Shaping a nanobody against a FeoA-like protein

A surface that mixes oily and charged side chains poses a double problem: a binder must cover the nonpolar parts while offering any polar group it buries a replacement for water. The target here, a ferrous iron transporter FeoA-like domain-containing protein from Sphingomonadales, presents such a mixture across helix, strands and loops. The binder is a nanobody, a single antibody domain with three variable loops, CDR1, CDR2 and CDR3. None of these designs has been made or assayed, so every structure and effect on binding is a prediction.

Target sequence: MSPTKASLPVRLDELPLKSPARIASIEWAALVPAEARRLRELGFDEGMAIETLHSGSMLGRDPIACRVGRMTIALRRAAASAIMVEPT

Starting nanobody: EVQLLESGGGEVQPGGSLRLSCAASGFTFSERFMSWYRQAPGKQREWVSVILDDGSTLYAESVKGRFTISRDNAKNTLYLQMSSLRAEDTAVYYCTSKDVILLLTDDAADYWGQGTLVTVKP

The two are predicted to dock like this:
């Protein structure tokens, strides 16, 4: 039996562009409260399909545009770094 | 009271240029994410571009390379420089403001202007 190659979780802000992934965990306590509230209102949760589409041209790749389900959102790098994803 | 007032729309030939402006008041402009959306006749509103409080920008694929968003925090003004305009760019353009998370494919901005019409003649 050949195991499927295991994908280690990475921070969303370090996921290569246009690489499909799923949300592995969200460190809610690391988010600014307004950001945490907004992400909860949008229904962010473990297991959601996610893909980074674009990043800004500034140093540090800020902001990051992501597709999550039917939504496209822009996140600051700090918020994206609190979201761990597994490449699929 | 929050106010967003767009201006600079008009008629233009294909390949032409226009610069839209949005004068903002009633909030701390420098702390807000500012965006442009547009709505063509008979179509749903769509996101065009965003500029964050630190000046970083993102563009919809359909306008990338042709449109440039900018802001002047001293004048509380958002701009959209549009070039290489096409017939499909004909729409009412709206200035918007959001606090921290921008839902780009849904129009849930906190504040909206009344819009300015851009018509690109066929």
């Amino acid at each position: 039996m050949s195991p499927t190659k295991a994908s280690l979780p990475v921070r969303l802000d370090e996921l290569p562009l246009k690489s499909p992934a799923r949300i592995a965990s969200i460190e809610w306590a690391a988010l600014v409260p307004a950001e945490a509230r907004r992400l909860r209102e949008l229904g962010f949760d473990e297991g959601m399909a996610i893909e980074t589409l674009h990043s800004g041209s500034m140093l540090g790749r800020d902001p990051i545009a992501c597709r999550v389900g039917r939504m496209t959102i822009a996140l600051r790098r700090a918020a994206a770094s609190a979201i761990m994803v597994e490449p699929t | 009271e929050v106010q967003l007032l767009e201006s600079g729309g008009g008629e233009v030939q294909p390949g032409g240029s226009l610069r839209l402006s949005c004068a903002a008041s009633g909030f701390t402009f420098s702390e807000r994410f500012m965006s442009w959306y547009r709505q063509a006749p008979g179509k749903q509103r769509e996101w065009v571009s965003v500029i964050l409080d630190d000046g970083s920008t993102l563009y919809a694929e359909s306008v990338k390379g042709r449109f440039t968003i900018s802001r002047d925090n001293a004048k509380n003004t958002l701009y959209l420089q549009m070039s290489s305009l096409r017939a499909e760019d004909t729409a009412v353009y709206y200035c918007t403001s959001k606090d921290v998370i921008l839902l780009l494919t849904d129009d849930a901005a906190d504040y909206w202007g009344q819009g300015t019409l851009v018509t690109v003649k066929p």

Numbering runs sequentially along each chain and follows no antibody scheme. Each step makes substitutions in the best nanobody so far, called the reference. The starting design is the first reference, and it has no reliable modelled position on the target.

Step 1 combines L52F and L58F in CDR2 with L104P in CDR3, and comes out behind in the prediction. Two leucines become larger aromatic residues, while proline restricts the CDR3 backbone. Neither design docks convincingly, so contacts cannot explain the loss.

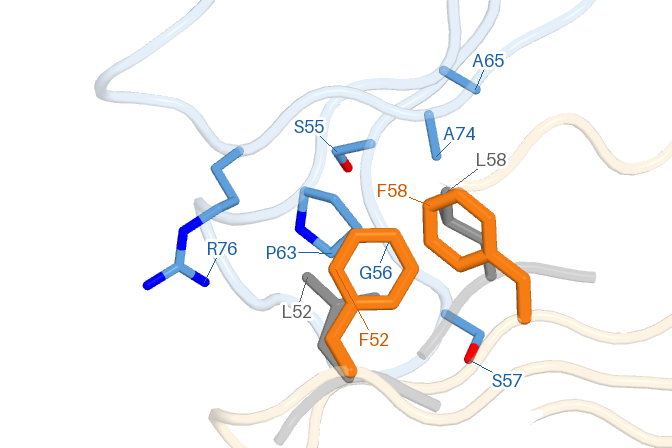
L58F and L52F, with old side chains in gray, new ones in orange, and target residues including Ser55, Pro63 and Arg76 in blue. These views use one predicted model apiece and draw its polar contacts as dashes; a bond that most other predictions lack is treated as absent in the text.

Step 2, with L58R, L103V and L104T, underperforms in silico. It puts a positive charge in CDR2 and swaps two CDR3 leucines for smaller residues that branch near the backbone. The binder's placement stays uncertain, as does the cause.

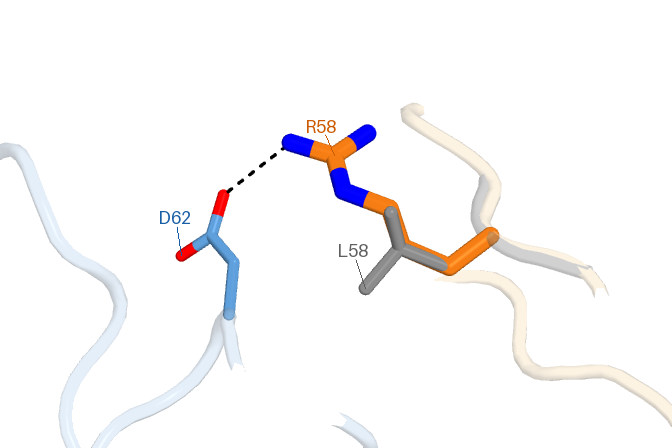
L58R with target Asp62, the old binder overlaid on the new pose.

In step 3, L58F, V100L, L103G and L104P are together predicted to impair binding. Replacing adjacent leucines with glycine and proline removes nonpolar surface and could reshape CDR3, though there is no dependable complex in which to check this.

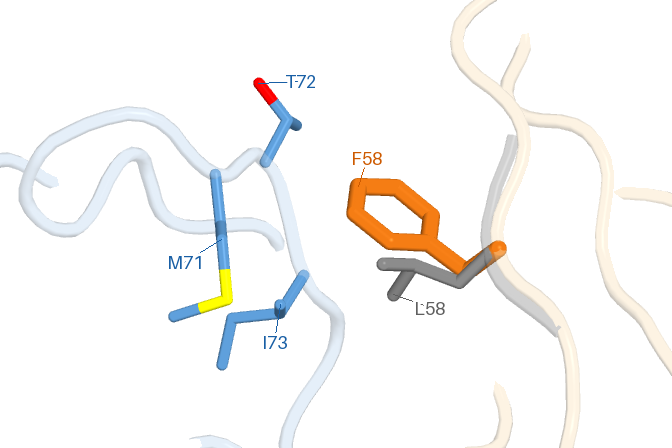
L58F with target Met71, Thr72 and Ile73, the old binder overlaid on the new pose.

Step 4 introduces D54N, L58Y, L102I and D110L, and falls behind the reference in the prediction. CDR2 and CDR3 each lose a negative charge, and CDR2 gains an aromatic ring. No trustworthy contacts show which change matters.

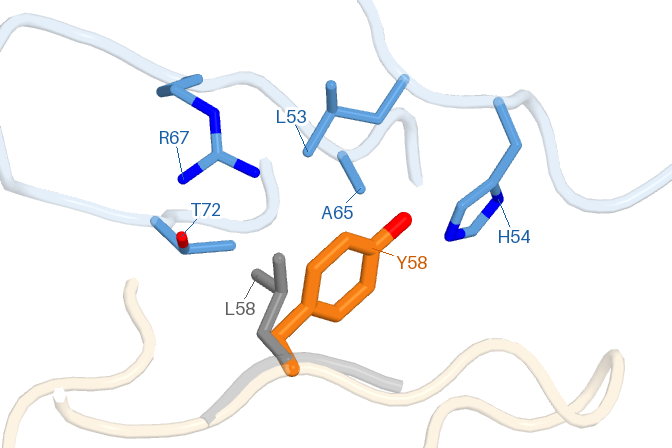
L58Y with target His54, Ala65 and Arg67, the old binder superimposed on the new pose.

Step 5 pairs V100L with L102F and comes out about level in silico. Both substitutions enlarge nonpolar CDR3 side chains, but the extra bulk brings no settled binding mode. The starting design stays the reference.

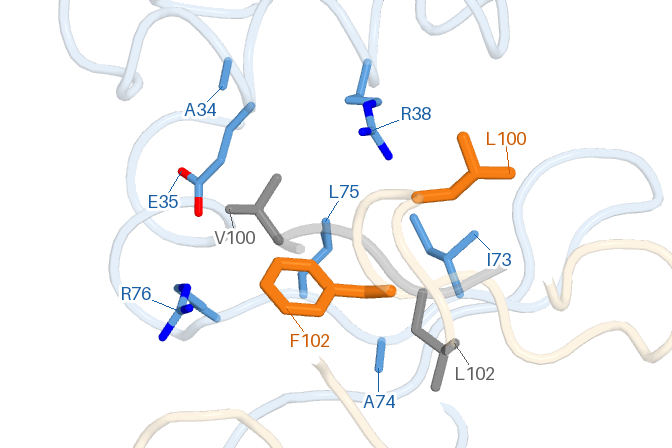
L102F and V100L with target Glu35, Arg38, Ile73 and Leu75.

The step 6 substitutions, F29L, L58F, T105G and D110Q, are predicted to impair binding. They touch all three loops, removing a ring from CDR1, adding one to CDR2, and taking a hydroxyl and a charge from CDR3. With the docking unresolved, the loss has no structural explanation.

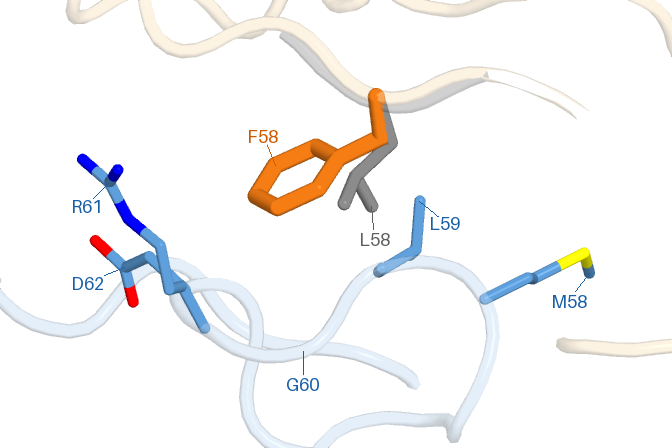
L58F with target Met58 through Asp62, the old binder overlaid on the new pose.

With L102I and L104Q, step 7 leaves predicted binding essentially unchanged. One CDR3 leucine becomes its isomer and another becomes a polar amide. Tolerance in a design with no clear interface says little about either position, and neither substitution is kept.

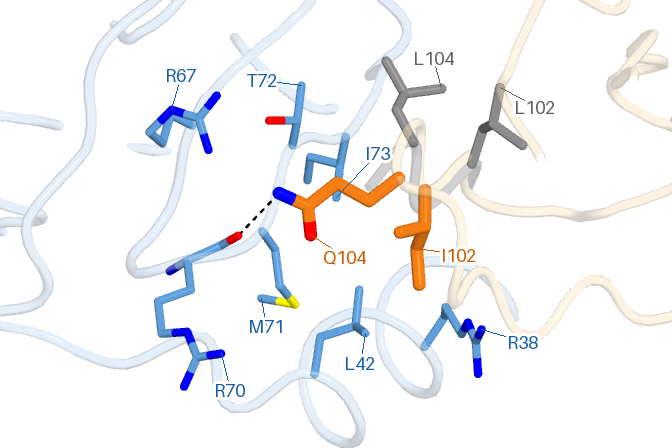
L104Q and L102I with target Arg38, Leu42 and Arg70 through Ile73.

Step 8 tries L52Y and I101G, and the pair underperforms in silico. CDR2 gains a phenol ring, while CDR3 exchanges a nonpolar side chain for backbone freedom. Either could be costly, but the model is too uncertain to say.

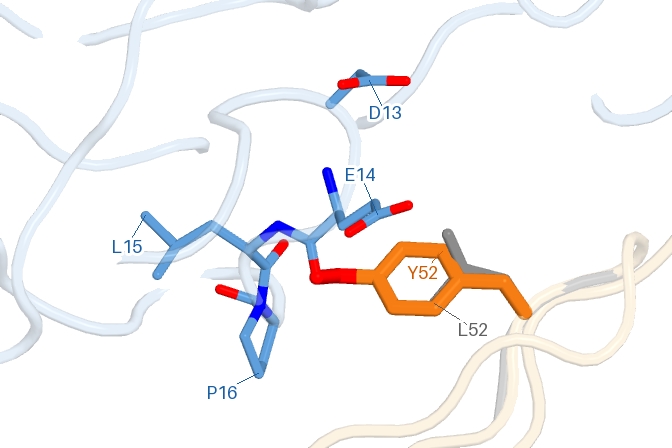
L52Y with target Asp13 through Pro16, the old binder superimposed on the new pose.

D99W and L104Q, in step 9, come out behind in the prediction. Within CDR3, a small acid becomes a large aromatic residue and a leucine turns polar. Again, no reliable contacts account for the result.

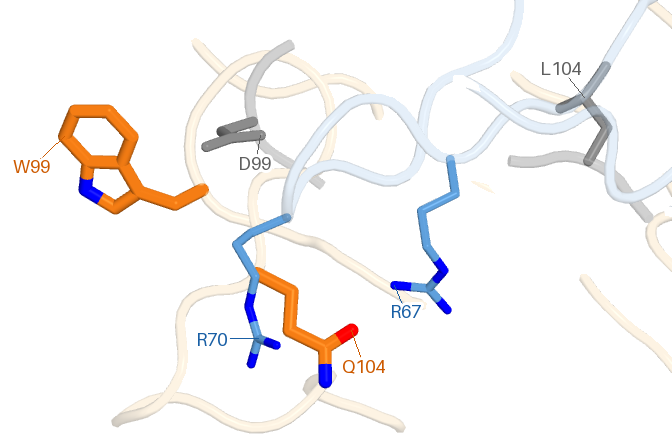
L104Q and D99W with target Arg67 and Arg70, the old binder overlaid on the new pose.

Step 10 makes L58F, I101K, L102D and L104P, and is predicted to impair binding. Two charges and a proline interrupt the oily stretch of CDR3. Charges are expensive to bury, although without a credible pose that reason remains a guess.

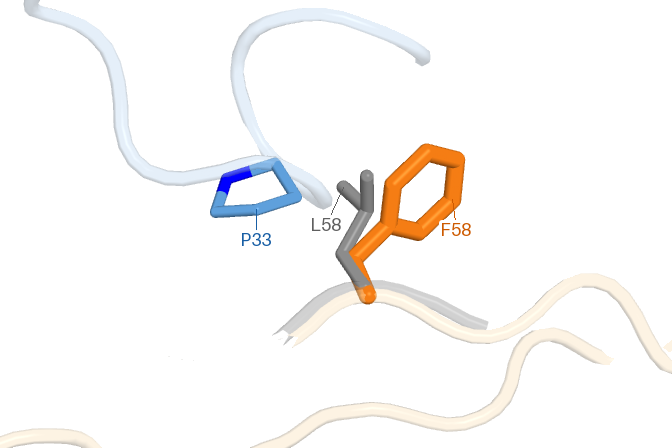
L58F with target Pro33, the old binder superimposed on the new pose.

Step 11 pairs Y59H with T105D and outperforms the reference in silico. The nanobody now takes a definite position on the target. Its His59, in CDR2, makes no consistent contact, while Asp105, in CDR3, only grazes target Arg70, Met71 and Thr72. An acid near Arg70 may offer some electrostatic attraction, but such light contact does not fully explain the gain, and the two substitutions cannot be separated. Both are carried forward in the new reference.

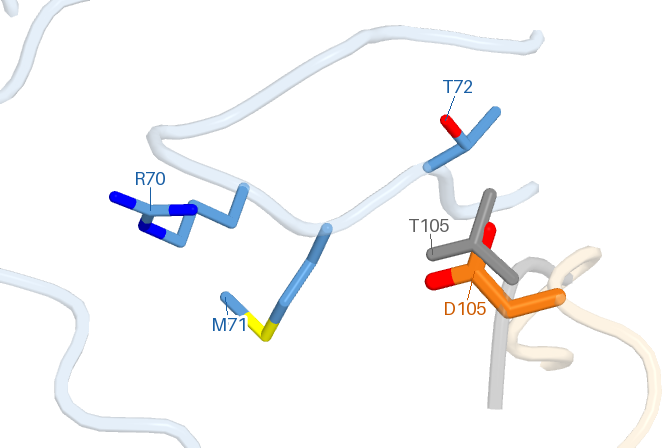
T105D with target Arg70, Met71 and Thr72.

In step 12, L58I and L102D come out behind this reference in the prediction. Binder Leu58 had rested against target His54, Ser55, Pro63, Ile64 and Ala65, and the backbone of binder Leu102 had hydrogen-bonded to that of target Ala74. The variant has no dependable pose. Isoleucine branches closer to the backbone than leucine and may fit the patch less well. Aspartate could still make a backbone bond, so any cost there more plausibly comes from bringing a charge beside a largely nonpolar strand.

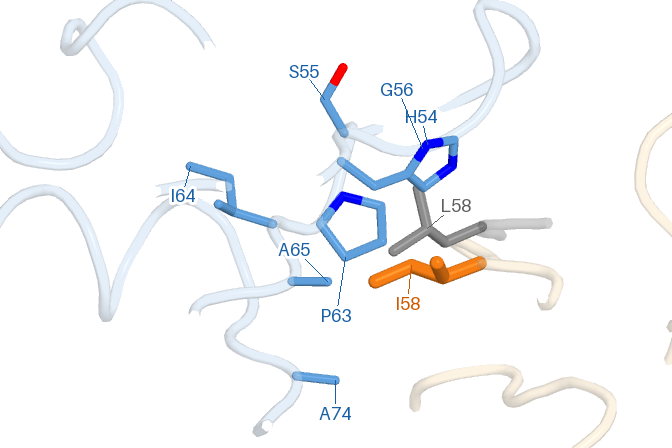
L58I with target His54, Ser55, Pro63, Ile64 and Ala65.

Step 13 brings D53T, S56D, L103G and L104P, and underperforms by a wide margin in silico. In the reference, binder Asp53 forms a salt bridge with target Arg76, and binder Ser56 brushes target Arg61, Asp62 and Pro63. In CDR3, Leu103 lies against target Leu42, Met71 and Ile73, while Leu104 covers target Thr72 through Ala74 and makes a backbone-to-backbone hydrogen bond with Thr72.

The variant loses its defined placement, and several causes are plausible. Threonine cannot keep the salt bridge, the new aspartate may repel target Asp62, glycine has no side chain to pack, and proline lacks the amide hydrogen used in backbone pairing.

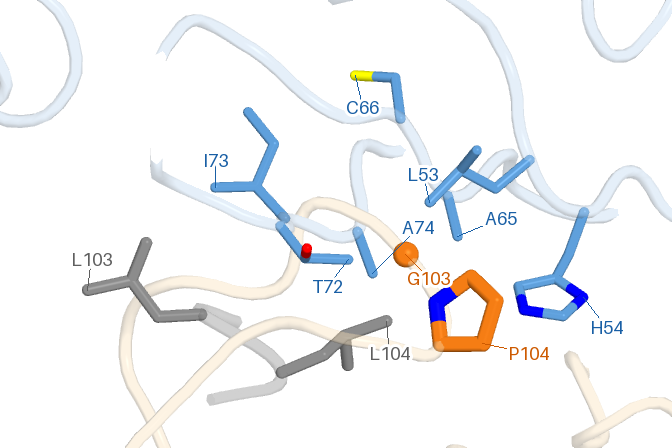
L104P and L103G with target Thr72, Ile73 and Ala74, the variant overlaid on the earlier design's pose.

D54W, T57K and L58V, the substitutions of step 14, are predicted to impair binding severely. All three alter CDR2 contacts: Asp54 had formed a salt bridge with target Arg76, Thr57 had hydrogen-bonded through its backbone to target Asp62, and Leu58 had covered the patch around target Pro63. No clear docking survives. Losing the charge pair and shortening the leucine are both reasonable suspects, while lysine's effect on a backbone contact is harder to judge.

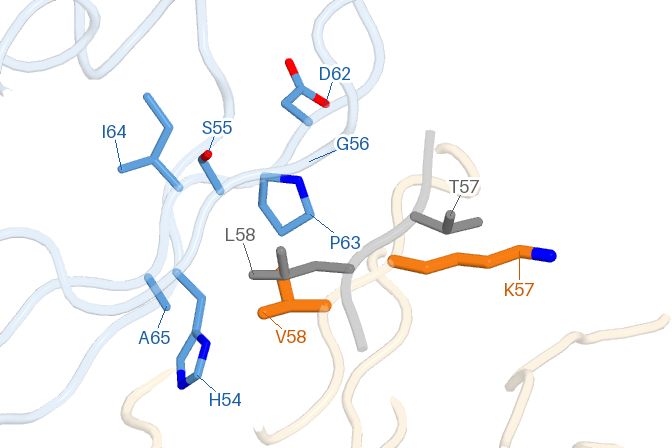
L58V and T57K with target His54, Ser55, Asp62 and Pro63.

Step 15 combines D53T with L102P and trails the reference in the prediction. The contacts at stake are the salt bridge from binder Asp53 to target Arg76 and the backbone bond from binder Leu102 to target Ala74. Threonine removes the charge, proline may disturb the backbone pairing, and the variant cannot be placed with confidence. Both designs containing D53T have fared worse, but neither tests it alone.

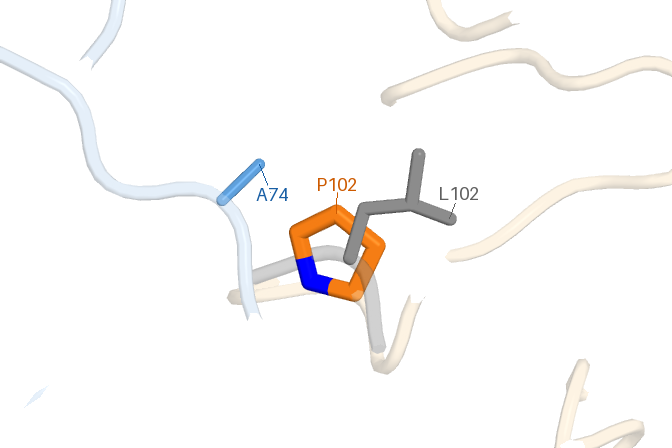
L102P with target Ala74.

Step 16, with S56G, T57Q, L58P and L104G, comes out far behind in the prediction. Binder residues 56 to 58 had met the target around Asp62, Pro63 and His54, while binder Leu104 had lain along the target's Thr72 strand. The pose becomes uncertain. Glycine and proline may reshape CDR2 just as CDR3 loses a packing side chain, which would weaken two parts of the modelled interface at once.

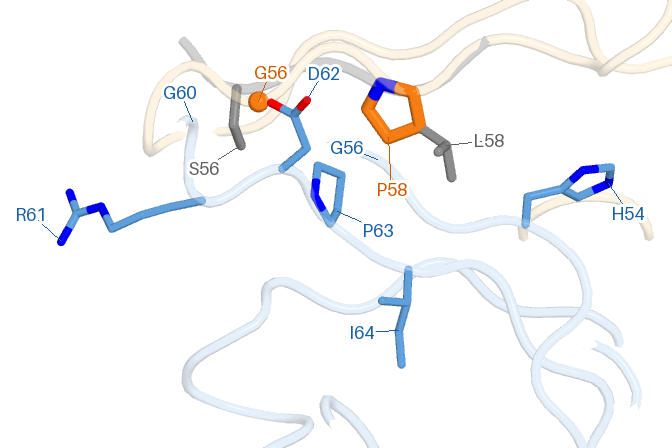
L58P and S56G with target His54, Asp62 and Pro63, the variant overlaid on the earlier design's pose.

In step 17, L52I and L58F underperform heavily in silico. Binder Leu52 had leaned on target Pro63 and Arg76, with binder Leu58 also meeting Pro63 and its neighbors. Both replacements remain hydrophobic, yet the variant has no reliable binding mode. This suggests that the surface around Pro63 is sensitive to shape, so that a shifted branch, an added ring or the two together spoil the fit. The step 11 design remains the reference.

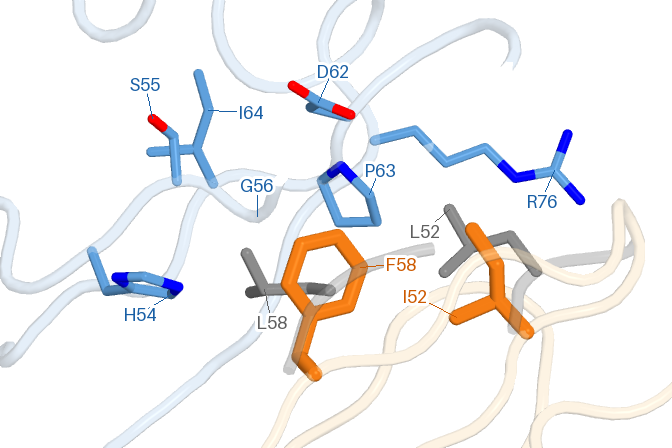
L58F and L52I with target His54, Ser55, Pro63 and Arg76.

Step 18 introduces F33Y, V100T and L103E, and is predicted to improve binding greatly. In CDR1, Phe33 had simply rested on target Arg76, whereas Tyr33 hydrogen-bonds to both Glu35 and Arg76 of the target. Its added hydroxyl can donate and accept hydrogen bonds, which suits a spot between an acid and a base. In CDR3, Val100 had contacted target Ala34 and Glu35, and Thr100 now lies against target Arg38. Binder Glu103 keeps the leucine's contacts with target Met71 and Ile73, presumably through its methylene groups, but gives up Leu42.

Other contacts shift too. Binder Ile101 gains a backbone hydrogen bond to target Arg38, binder Leu102 loses its backbone bond to target Ala74, and binder Asp54 comes close to the like charge of target Asp62. The tyrosine's bonds are an attractive explanation for the net gain, but the credit belongs to the set. All three substitutions enter the reference.

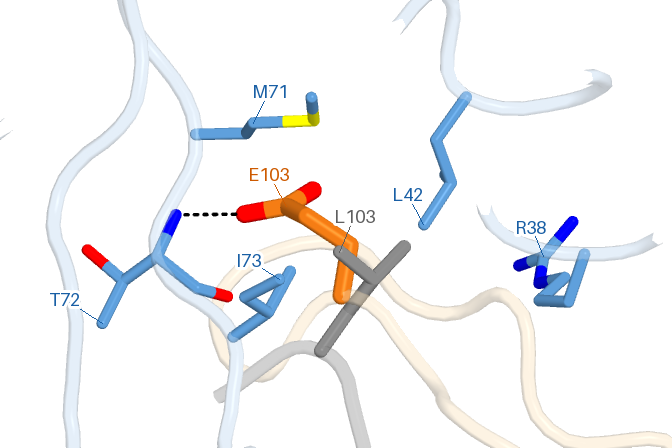
L103E with target Arg38, Leu42, Met71 and Ile73.

Step 19 makes E31S, S56N, L102F and A108G, and comes out ahead in the prediction. Binder Ser56 had by now settled against target Pro63, and Asn56 instead contacts and hydrogen-bonds to target Asp62. An amide is a natural donor to a carboxylate, making this the most visible candidate for the gain, although it is not isolated. On the binder, position 31 has no lasting contact before or after, and Gly108 loses alanine's faint touch on target Arg38. Binder Phe102, like the leucine before it, only skims target Arg38 and Thr72 through Ala74. All four substitutions are kept.

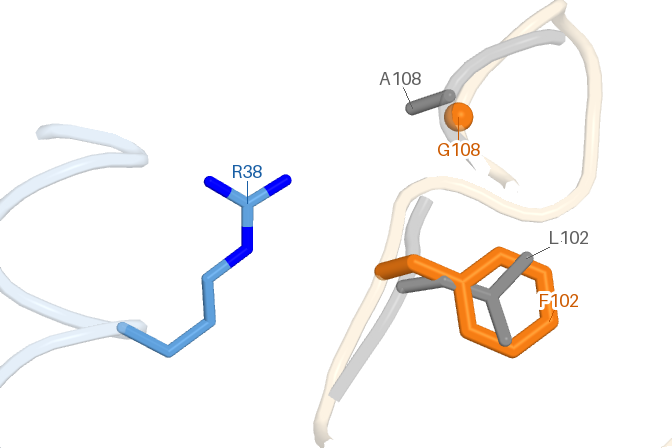
L102F and A108G with target Arg38.

The step 19 design is the best overall. It carries E31S, F33Y, S56N, Y59H, V100T, L102F, L103E, T105D and A108G, far outperforms the start in silico, and has a confidently modelled interface.

Final nanobody: EVQLLESGGGEVQPGGSLRLSCAASGFTFSSRYMSWYRQAPGKQREWVSVILDDGNTLHAESVKGRFTISRDNAKNTLYLQMSSLRAEDTAVYYCTSKDTIFELDDDGADYWGQGTLVTVKP

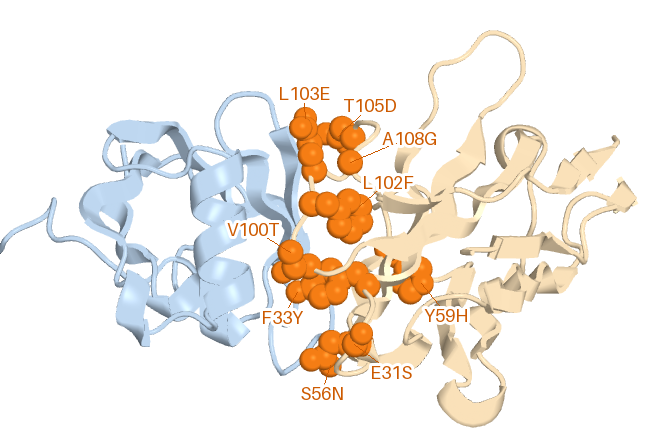
The whole final complex, with the target in pale blue, the binder in pale orange and side chains that differ from the start as orange spheres.

The predictions favor a binder that surrounds target Arg76 with complementary groups: acids at binder positions 53 and 54 for salt bridges, and a tyrosine at 33 that also reaches target Glu35. Nearby, they favor leucines at 52 and 58 against target Pro63, with Leu58 extending to His54, Ser55 and Ala65, and a neutral donor such as Asn56 facing target Asp62. The nanobody framework adds to this edge, with Glu61 against target His54 and Lys64 bonded to the backbone of target Ser55.

In CDR3, the favored pattern is nonpolar packing supported by hydrogen bonds. Binder Ile101 meets target Glu35, Leu39, Ile73 and Leu75 and bonds through its backbone to Arg38, while binder Leu104 lies along Thr72 through Ala74 and pairs with the Thr72 backbone. Polar residues fit around them, with binder Thr100 on target Arg38, Glu103 on target Met71, and Asp105 hydrogen-bonded to target Thr72. Two like-charge approaches remain, binder Asp54 near target Asp62 and binder Lys98 near target Arg38, so the charge matching is imperfect even in the best model.

Because every substitution is tried in company, the cautions are inferences. The predictions disfavor designs that remove the CDR2 acids, put proline or glycine in the contacting stretch from 101 to 104, or replace Leu52 or Leu58, even with another hydrophobic residue. They favor keeping those packing side chains intact and placing polar groups where the target offers them a partner.